# An antibody Fv against ABRACL, edit by edit

The surface covered by this antibody was mostly loop, a mix of aliphatic side chains, polar groups and accessible backbone, with one lysine contributed by a helix. It belonged to the Costars family protein ABRACL of Xenopus laevis. Nothing was measured experimentally; all structures and binding effects were computed predictions.

Target: MNVDHEVNLLVGEIRRLGSKGNDGKFSVKFGVLFSDDKCANLFEALVGTLKAAKKRKIITYQGELLLQGVHDNVDIVLLQD

Starting Fv: VH: QVQLQESGPGLVKPSETLSLTCTVSGFSVSSNVWHWVRQAPGKGLEWLGVISYGGTTNYNTPFTSRLTISVDTSKNQFSLKLSSVTAADTAVYYCARYEEYYFDHWGQGTLVTVSS VL: EIVLTQSPDFQSVTPKEKVTITCRASQSVENLVHWYQQKPDQSPKLLIKHASELASGIPSRFSGSGSGTDFTLTINSLEAEDAATYYCQQSYSGQLTFGQGTKLEIK

Backbone model:
């Protein structure tokens, strides 16, 4: 699976599942992405894709580790329009 | 409104299993994230591990072979088992609720002494 | 493992003075540092979350600042009831750690 392709798909899923805040940026809870059936089919390893997107400054989220059931309420914020 | 209360034996013999329960009121144990933290007498705080409402656990690395955290939803409790204890495991044990990266509610703590 | 080093370990202080406690992380932890107060024979109590946000019910004489590796807890006008041990804690890593603690006593 091409990581660049999955990062591009991730942007679309954040917009689909998330909402635009007062700052004009889309965001979605990690747990919403993790539990979504379409995301489960699109991403081979969602956490790996999120880490790659954060490293590329396409998204941001707090902390190093996203653990299902612990970090479900962490905001995944899209840094691009 | 939220109360966490630790309970269990105050004295445990070396090599045995330390077993503690945290009783939760004001919140559902199955809808929250719970931690155990301990403090040896006169020492600082040491994080032990976490359990989420889905049963996901993550343990402090030195404890992974000895530590089990579990949830009993029917009693609104979560628990700690630490096997093969030594005198180094003597501490006050706290249960705590996790909220957005920090501990916003703590139990009162219970002292467990490991001694012959 | 992310080590948090607090300074000082101990300080004897006079009421109404300004007190500053530092916490330094061995690597960047963003703003995921939180501060707790622990009075003798009591459980810890949350003071500051996300480096600088005052927890509910905490007096405004407490404040926090910092990001990355260097963090500060400030008590702007110390009161006698502030005699306690203060801990910083990071949650950047899945391996949560605390600083070693800073004990404040009243002169």

Binder positions carry H: or L: for the heavy or light chain and are numbered sequentially, without an antibody scheme. Target residues have no prefix. Each variant was built on and compared with the incumbent, the best design so far.

## V to F at position H:33, Y to L at position L:92

H:V33 rested against V70, while L:Y92 lay over G63 and E64, hydrogen-bonding backbone to backbone with E64. The variant was a far poorer predicted binder. Its pose was unreliable, and neither edit could be singled out.

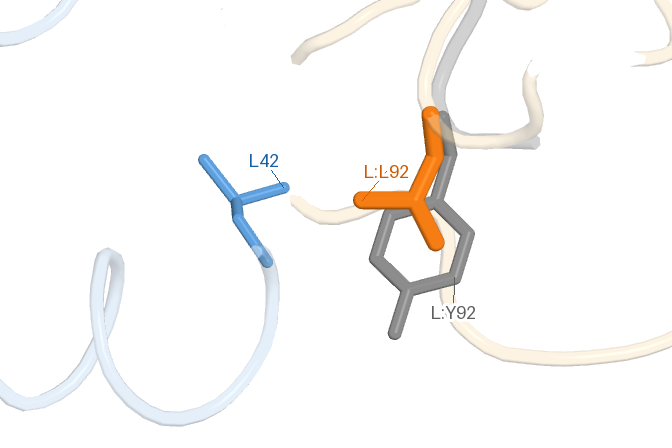
Y to L at position L:92 near target L42, with the old binder superposed on the new pose (old side chain gray, new orange, target blue). The close-ups each come from a single predicted structure, whose polar contacts are dashed; a bond that most other predictions lack is treated as absent in the text.

## Y to L at position H:98

The tyrosine had packed against V70. Leucine underperformed in silico, and with no dependable pose, contacts could not explain why.

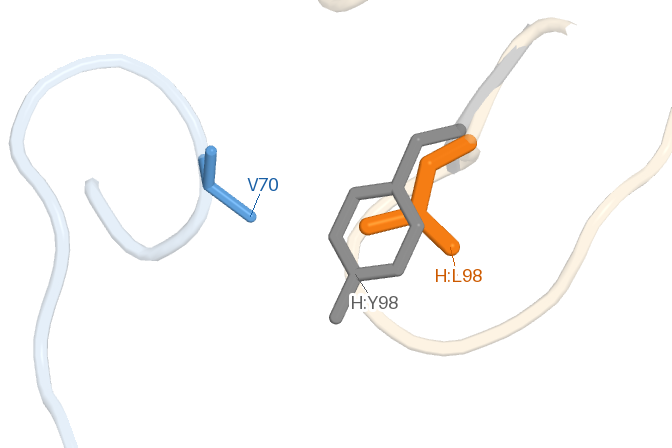
Y to L at position H:98 near V70, with the old binder superposed on the new pose.

## Y to D at position H:53

H:Y53 covered G69 and hydrogen-bonded to D72. Predicted binding hardly changed. Aspartate sat near the like charge of D72, and H:Y101 left H71, so the contacts did not account for this tolerance.

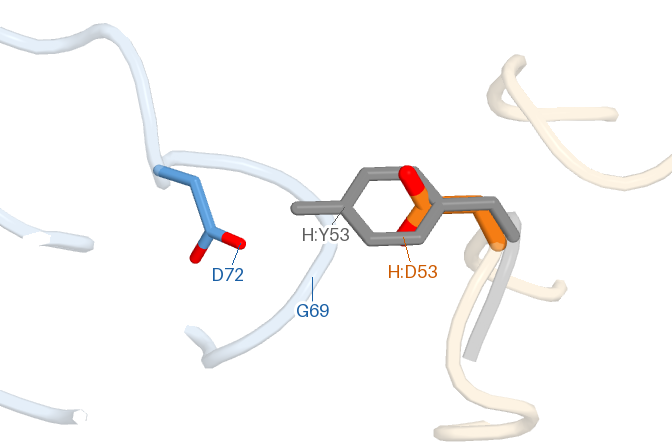
Y to D at position H:53, beside G69 and D72.

## Y to A at position H:98

Alanine removed the ring that touched V70, yet matched the incumbent in silico. It made no lasting contact; H:Y101 shifted from V74 to V70, perhaps compensating, and L:E30 lost its salt bridge to K54. Ring loss alone therefore seemed not to explain the leucine result.

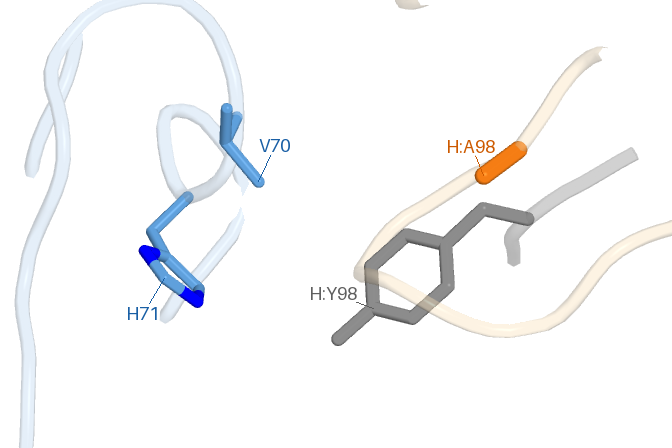
Y to A at position H:98, with V70 and H71.

## Y to N at position H:53, N to H at position L:31

H:Y53 contacted G69 and D72, and L:N31 hydrogen-bonded to Q62. The variant was about as likely to bind, by the model. H:N53 only grazed G69 and L:H31 disengaged, but new hydrogen bonds, H:T56 to Q68 and H:E100 backbone to H71, may have compensated.

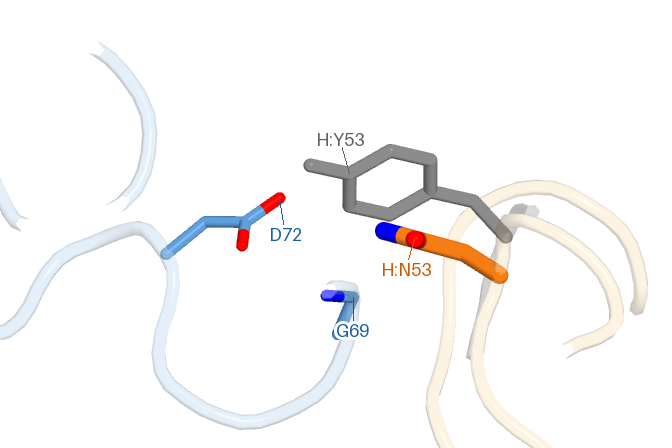
Y to N at position H:53, beside G69 and D72.

## S to G at position H:52, N to Y at position H:58

H:S52 sat against G69 and H:N58 against L67. The pair outperformed the start in silico and became the incumbent. H:Y58 spanned L65 and L67. Although H:G52 scarcely met G69, H:Y53 gained a backbone-to-backbone hydrogen bond there and traded its D72 bond for packing. H:V50 reached V70, while H:Y101 left H71. Glycine plausibly let the loops approach while tyrosine buried more hydrophobic surface, but their contributions were not separated.

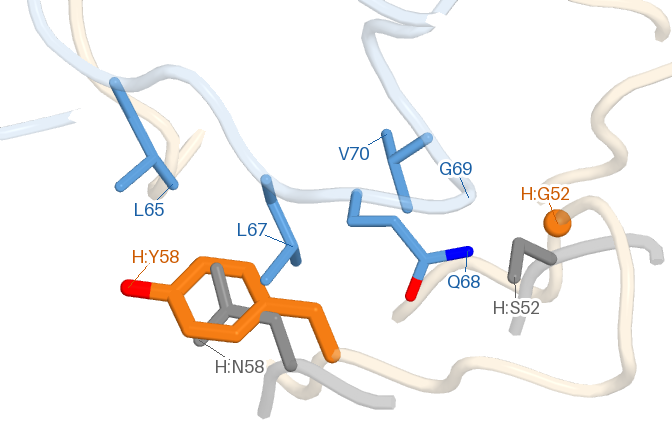
S to G at position H:52 and N to Y at position H:58, with L65 and L67 through V70.

## T to H at position H:56, Y to S at position H:101

H:T56 touched L67 and bonded to the Q68 backbone; H:Y101 lay against Q62 and V74. Predicted binding held level. H:H56 packed and hydrogen-bonded with Q68, whereas H:S101 held nothing steadily. Gains, including H:Y58 and H:Y98 against V70, possibly offset the lost ring.

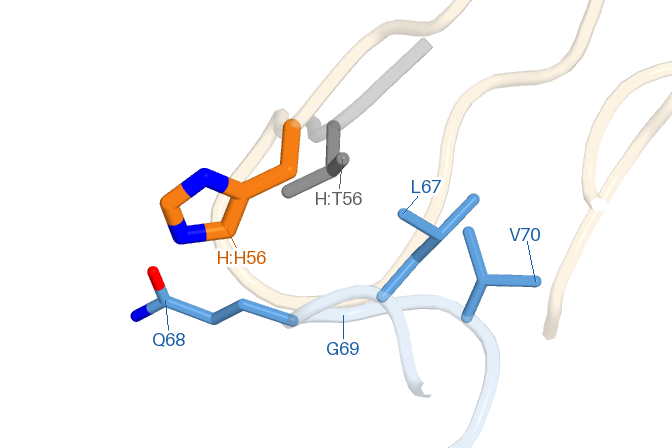
T to H at position H:56, with L67 through V70.

## Y to R at position L:92

The tyrosine had covered G63 and E64. Arginine gave a comparable predicted binder. It kept the packing and backbone bond and added a salt bridge to E64, while the L:E30 bridge to K54 lapsed, perhaps an even trade.

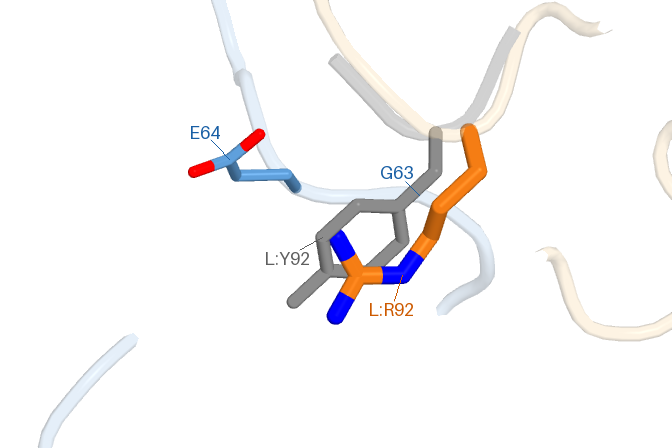
Y to R at position L:92, beside G63 and E64.

## G to S at position H:54, Y to D at position H:98

Neither old residue steadily touched the target in this incumbent. The variant was much less likely to bind, by the model. Neither replacement made steady contact either, leaving the loss unexplained; a partly buried carboxylate or lost glycine flexibility might have contributed.

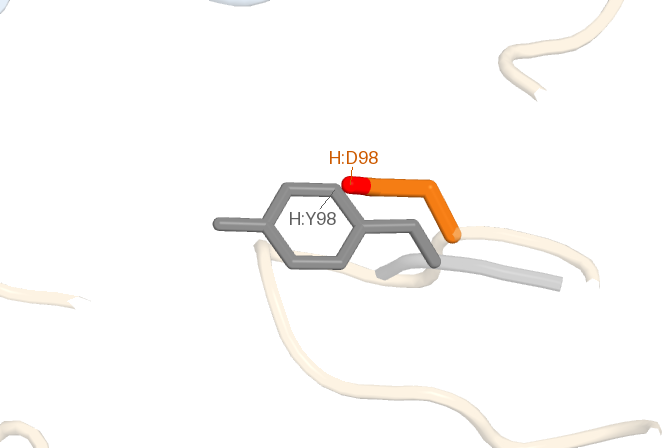
Y to D at position H:98, with no target residue near enough to draw.

## Y to K at position H:58, Y to D at position H:98

H:Y58 covered L65 and L67, while H:Y98 lacked a stable partner. These edits were predicted to impair binding. Lysine still reached both leucines, aspartate stayed unengaged, and the K54 salt bridge disappeared. Aspartate at H:98 had now accompanied two losses, making it a suspect, though never tested alone.

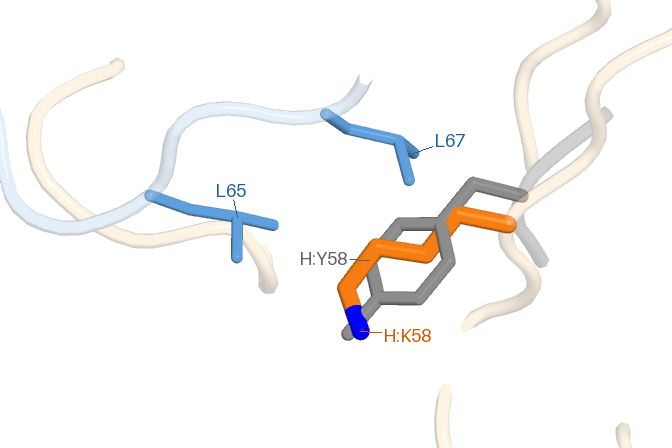
Y to K at position H:58, beside L65 and L67.

## N to E at position L:31

Asparagine had hydrogen-bonded to Q62. Glutamate made little difference in silico. It merely brushed Q62, but H:Y101 bonded to that residue's backbone and H:T56 to Q68, possibly balancing the loss.

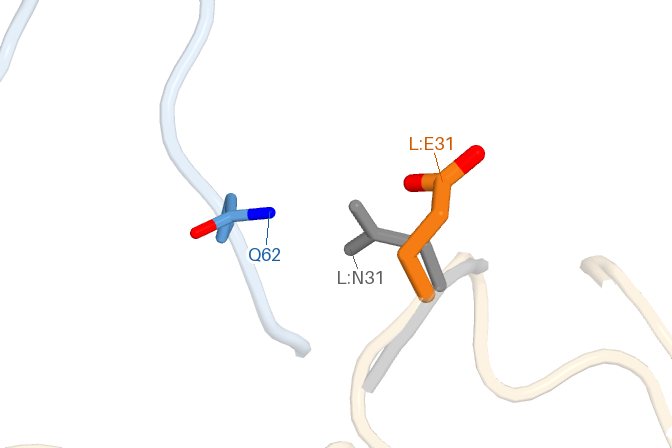
N to E at position L:31, beside Q62.

## L to N at position L:32

Leucine had leaned on Q62. Its replacement gave a poorer predicted binder. Asparagine only skimmed Q62 and G63, and L:E30 lost its bond to the G63 backbone. Nonpolar packing here apparently mattered more than the new contacts of H:E100 with N73 and V74.

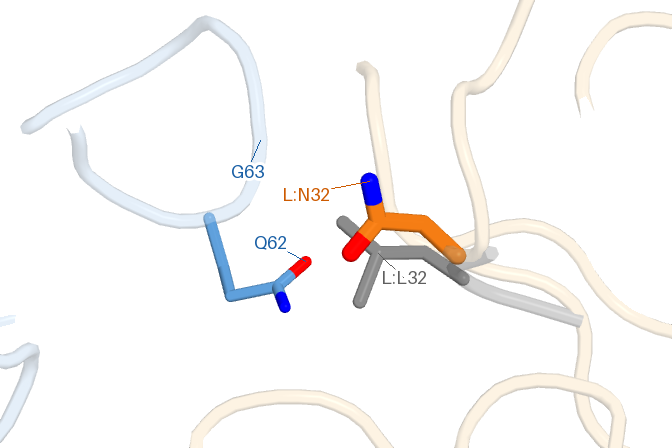
L to N at position L:32, with Q62 and G63.

## V to L at position H:50

Valine had met V70. The variant performed like the incumbent in silico. Leucine kept that contact, suggesting that either aliphatic side chain suited it.

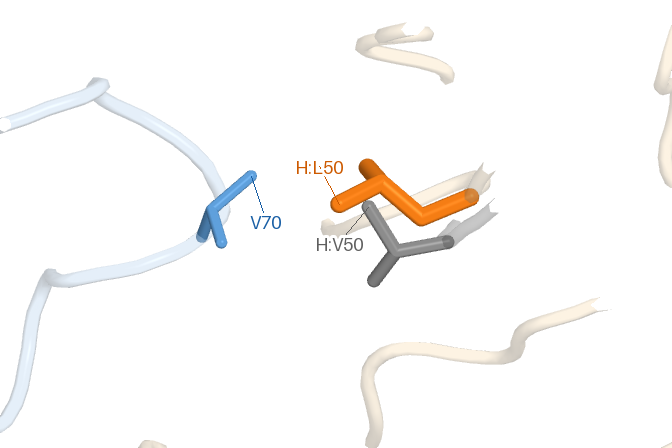
V to L at position H:50, beside V70.

## G to S at position H:52, Y to S at position H:53

H:G52 grazed G69; H:Y53 packed against G69 and D72 and bonded to N73 and the G69 backbone. By the model, the double serine was less likely to bind. H:S52 regained G69 packing, but H:S53 hardly reached it, and the backbone bond vanished, as did the H:V50 contact with V70. The close loop fit had probably come undone.

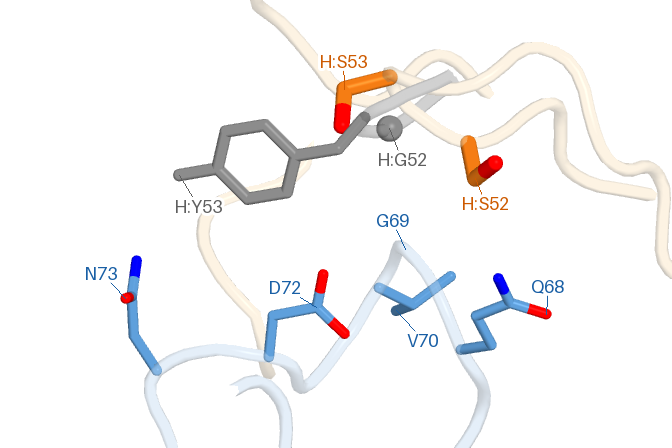
G to S at position H:52 and Y to S at position H:53, with G69, V70, D72 and N73.

## Y to S at position H:101, E to T at position L:30

H:Y101 touched Q62 and V74, while L:E30 linked K54 and the G63 backbone. The variant underperformed badly in silico and had no trustworthy pose. Since H:S101 had been tolerated earlier, suspicion fell on losing the glutamate, although that edit was not isolated.

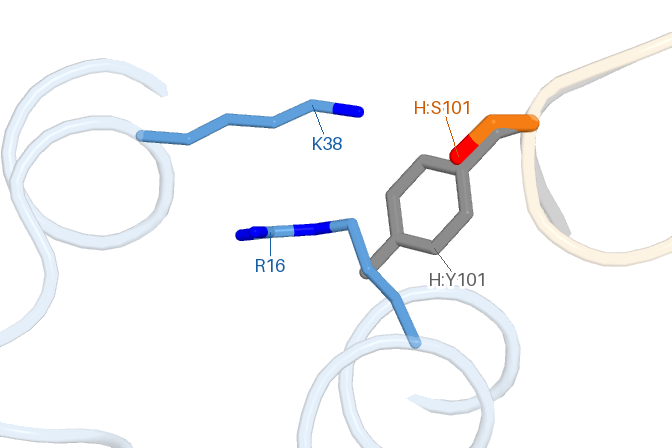
Y to S at position H:101 near R16 and K38, with the old binder superposed on the new pose.

## S to G at position H:30

The serine had no regular target partner. Predicted binding stayed about the same, and glycine was equally unengaged. L:E30 exchanged its K54 bridge for packing against Q62, suggesting that the bridge itself was dispensable.

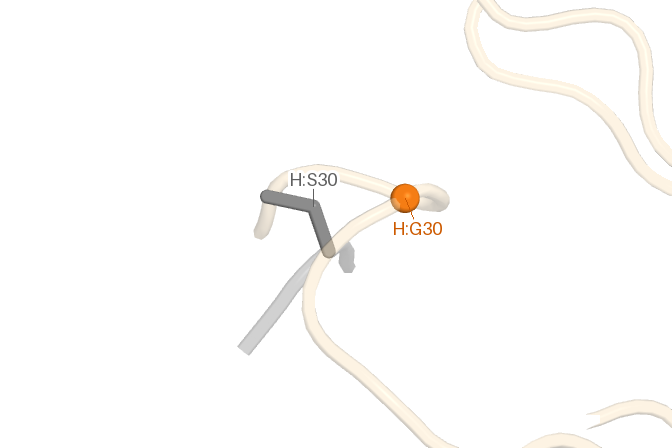
S to G at position H:30, with no target residue near enough to draw.

## Y to F at position H:101

Tyrosine had rested on Q62 and V74. Phenylalanine was predicted to improve binding and was carried forward. Its contacts were the same and offered no explanation; removing a hydroxyl may have made the ring cheaper to bury.

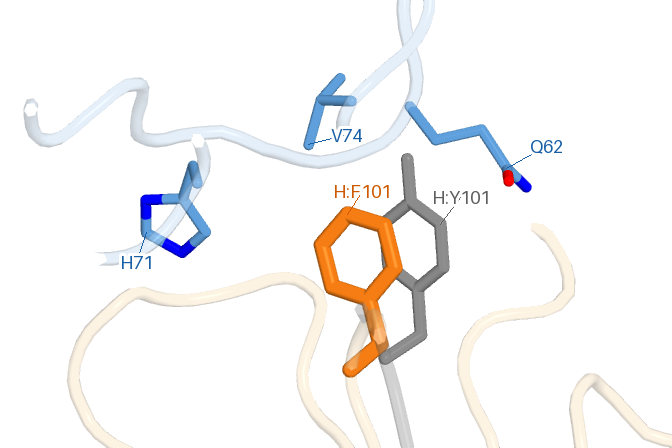
Y to F at position H:101, with Q62, H71 and V74.

## G to R at position H:52, E to L at position L:30

H:G52 lightly touched G69 and V70, and L:E30 held K54 and G63. The result was a much poorer predicted binder that could not be placed reliably. Arginine could have crowded the loop, and leucine could not supply the glutamate's polar bonds; either might have been responsible.

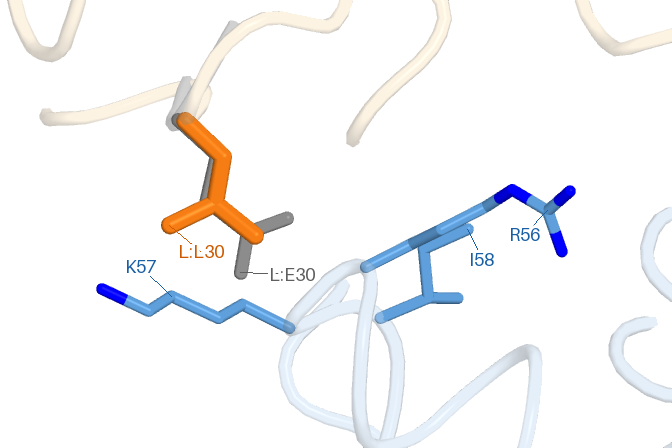
E to L at position L:30 near R56, K57 and I58, with the old binder superposed on the new pose.

## G to T at position L:94

Glycine had made only glancing contact with E64 and L65. Threonine outperformed the incumbent in silico and was kept. It packed against L65 and L67, probably covering hydrophobic surface that glycine could not. H:Y58 moved from L65 to V70 and the Q68 backbone, H:T56 released L67 and that backbone, and H:F101 gained H71.

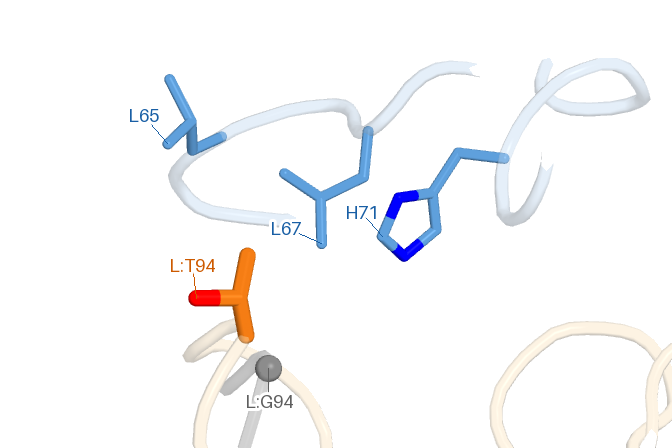
G to T at position L:94, with L65, L67 and H71.

## The final design and what the target favored

The best design, a far better predicted binder than the start, combined S to G at position H:52, N to Y at position H:58, Y to F at position H:101 and G to T at position L:94.

Final Fv: VH: QVQLQESGPGLVKPSETLSLTCTVSGFSVSSNVWHWVRQAPGKGLEWLGVIGYGGTTYYNTPFTSRLTISVDTSKNQFSLKLSSVTAADTAVYYCARYEEFYFDHWGQGTLVTVSS VL: EIVLTQSPDFQSVTPKEKVTITCRASQSVENLVHWYQQKPDQSPKLLIKHASELASGIPSRFSGSGSGTDFTLTINSLEAEDAATYYCQQSYSTQLTFGQGTKLEIK

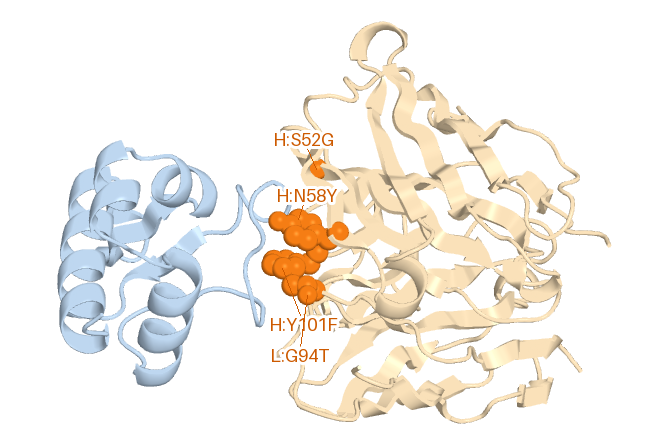
The final complex, with the target pale blue, the binder pale orange and side chains differing from the start as orange spheres.

The predictions favored nonpolar cover along the target loop: L:T94 on L65 and L67, aromatic H:Y58 on L67 and V70, and H:F101, without a hydroxyl, on Q62, H71 and V74. H:V33, H:V50 and H:Y98 surrounded V70, and L:L32 lay against Q62. They also favored hydrogen bonds to the target backbone, from acidic L:E30 to G63, L:Y92 to E64, H:Y58 to Q68, and H:Y53, beside a glycine at H:52, to G69.

There was latitude for other polar residues at L:31, leucine at H:50 and arginine at L:92. The model disfavored asparagine at L:32 and leucine at H:98. On evidence from paired edits only, it also argued against replacing L:E30, aspartate at H:98, arginine at H:52, serines at both H:52 and H:53, and phenylalanine at H:33 combined with leucine at L:92.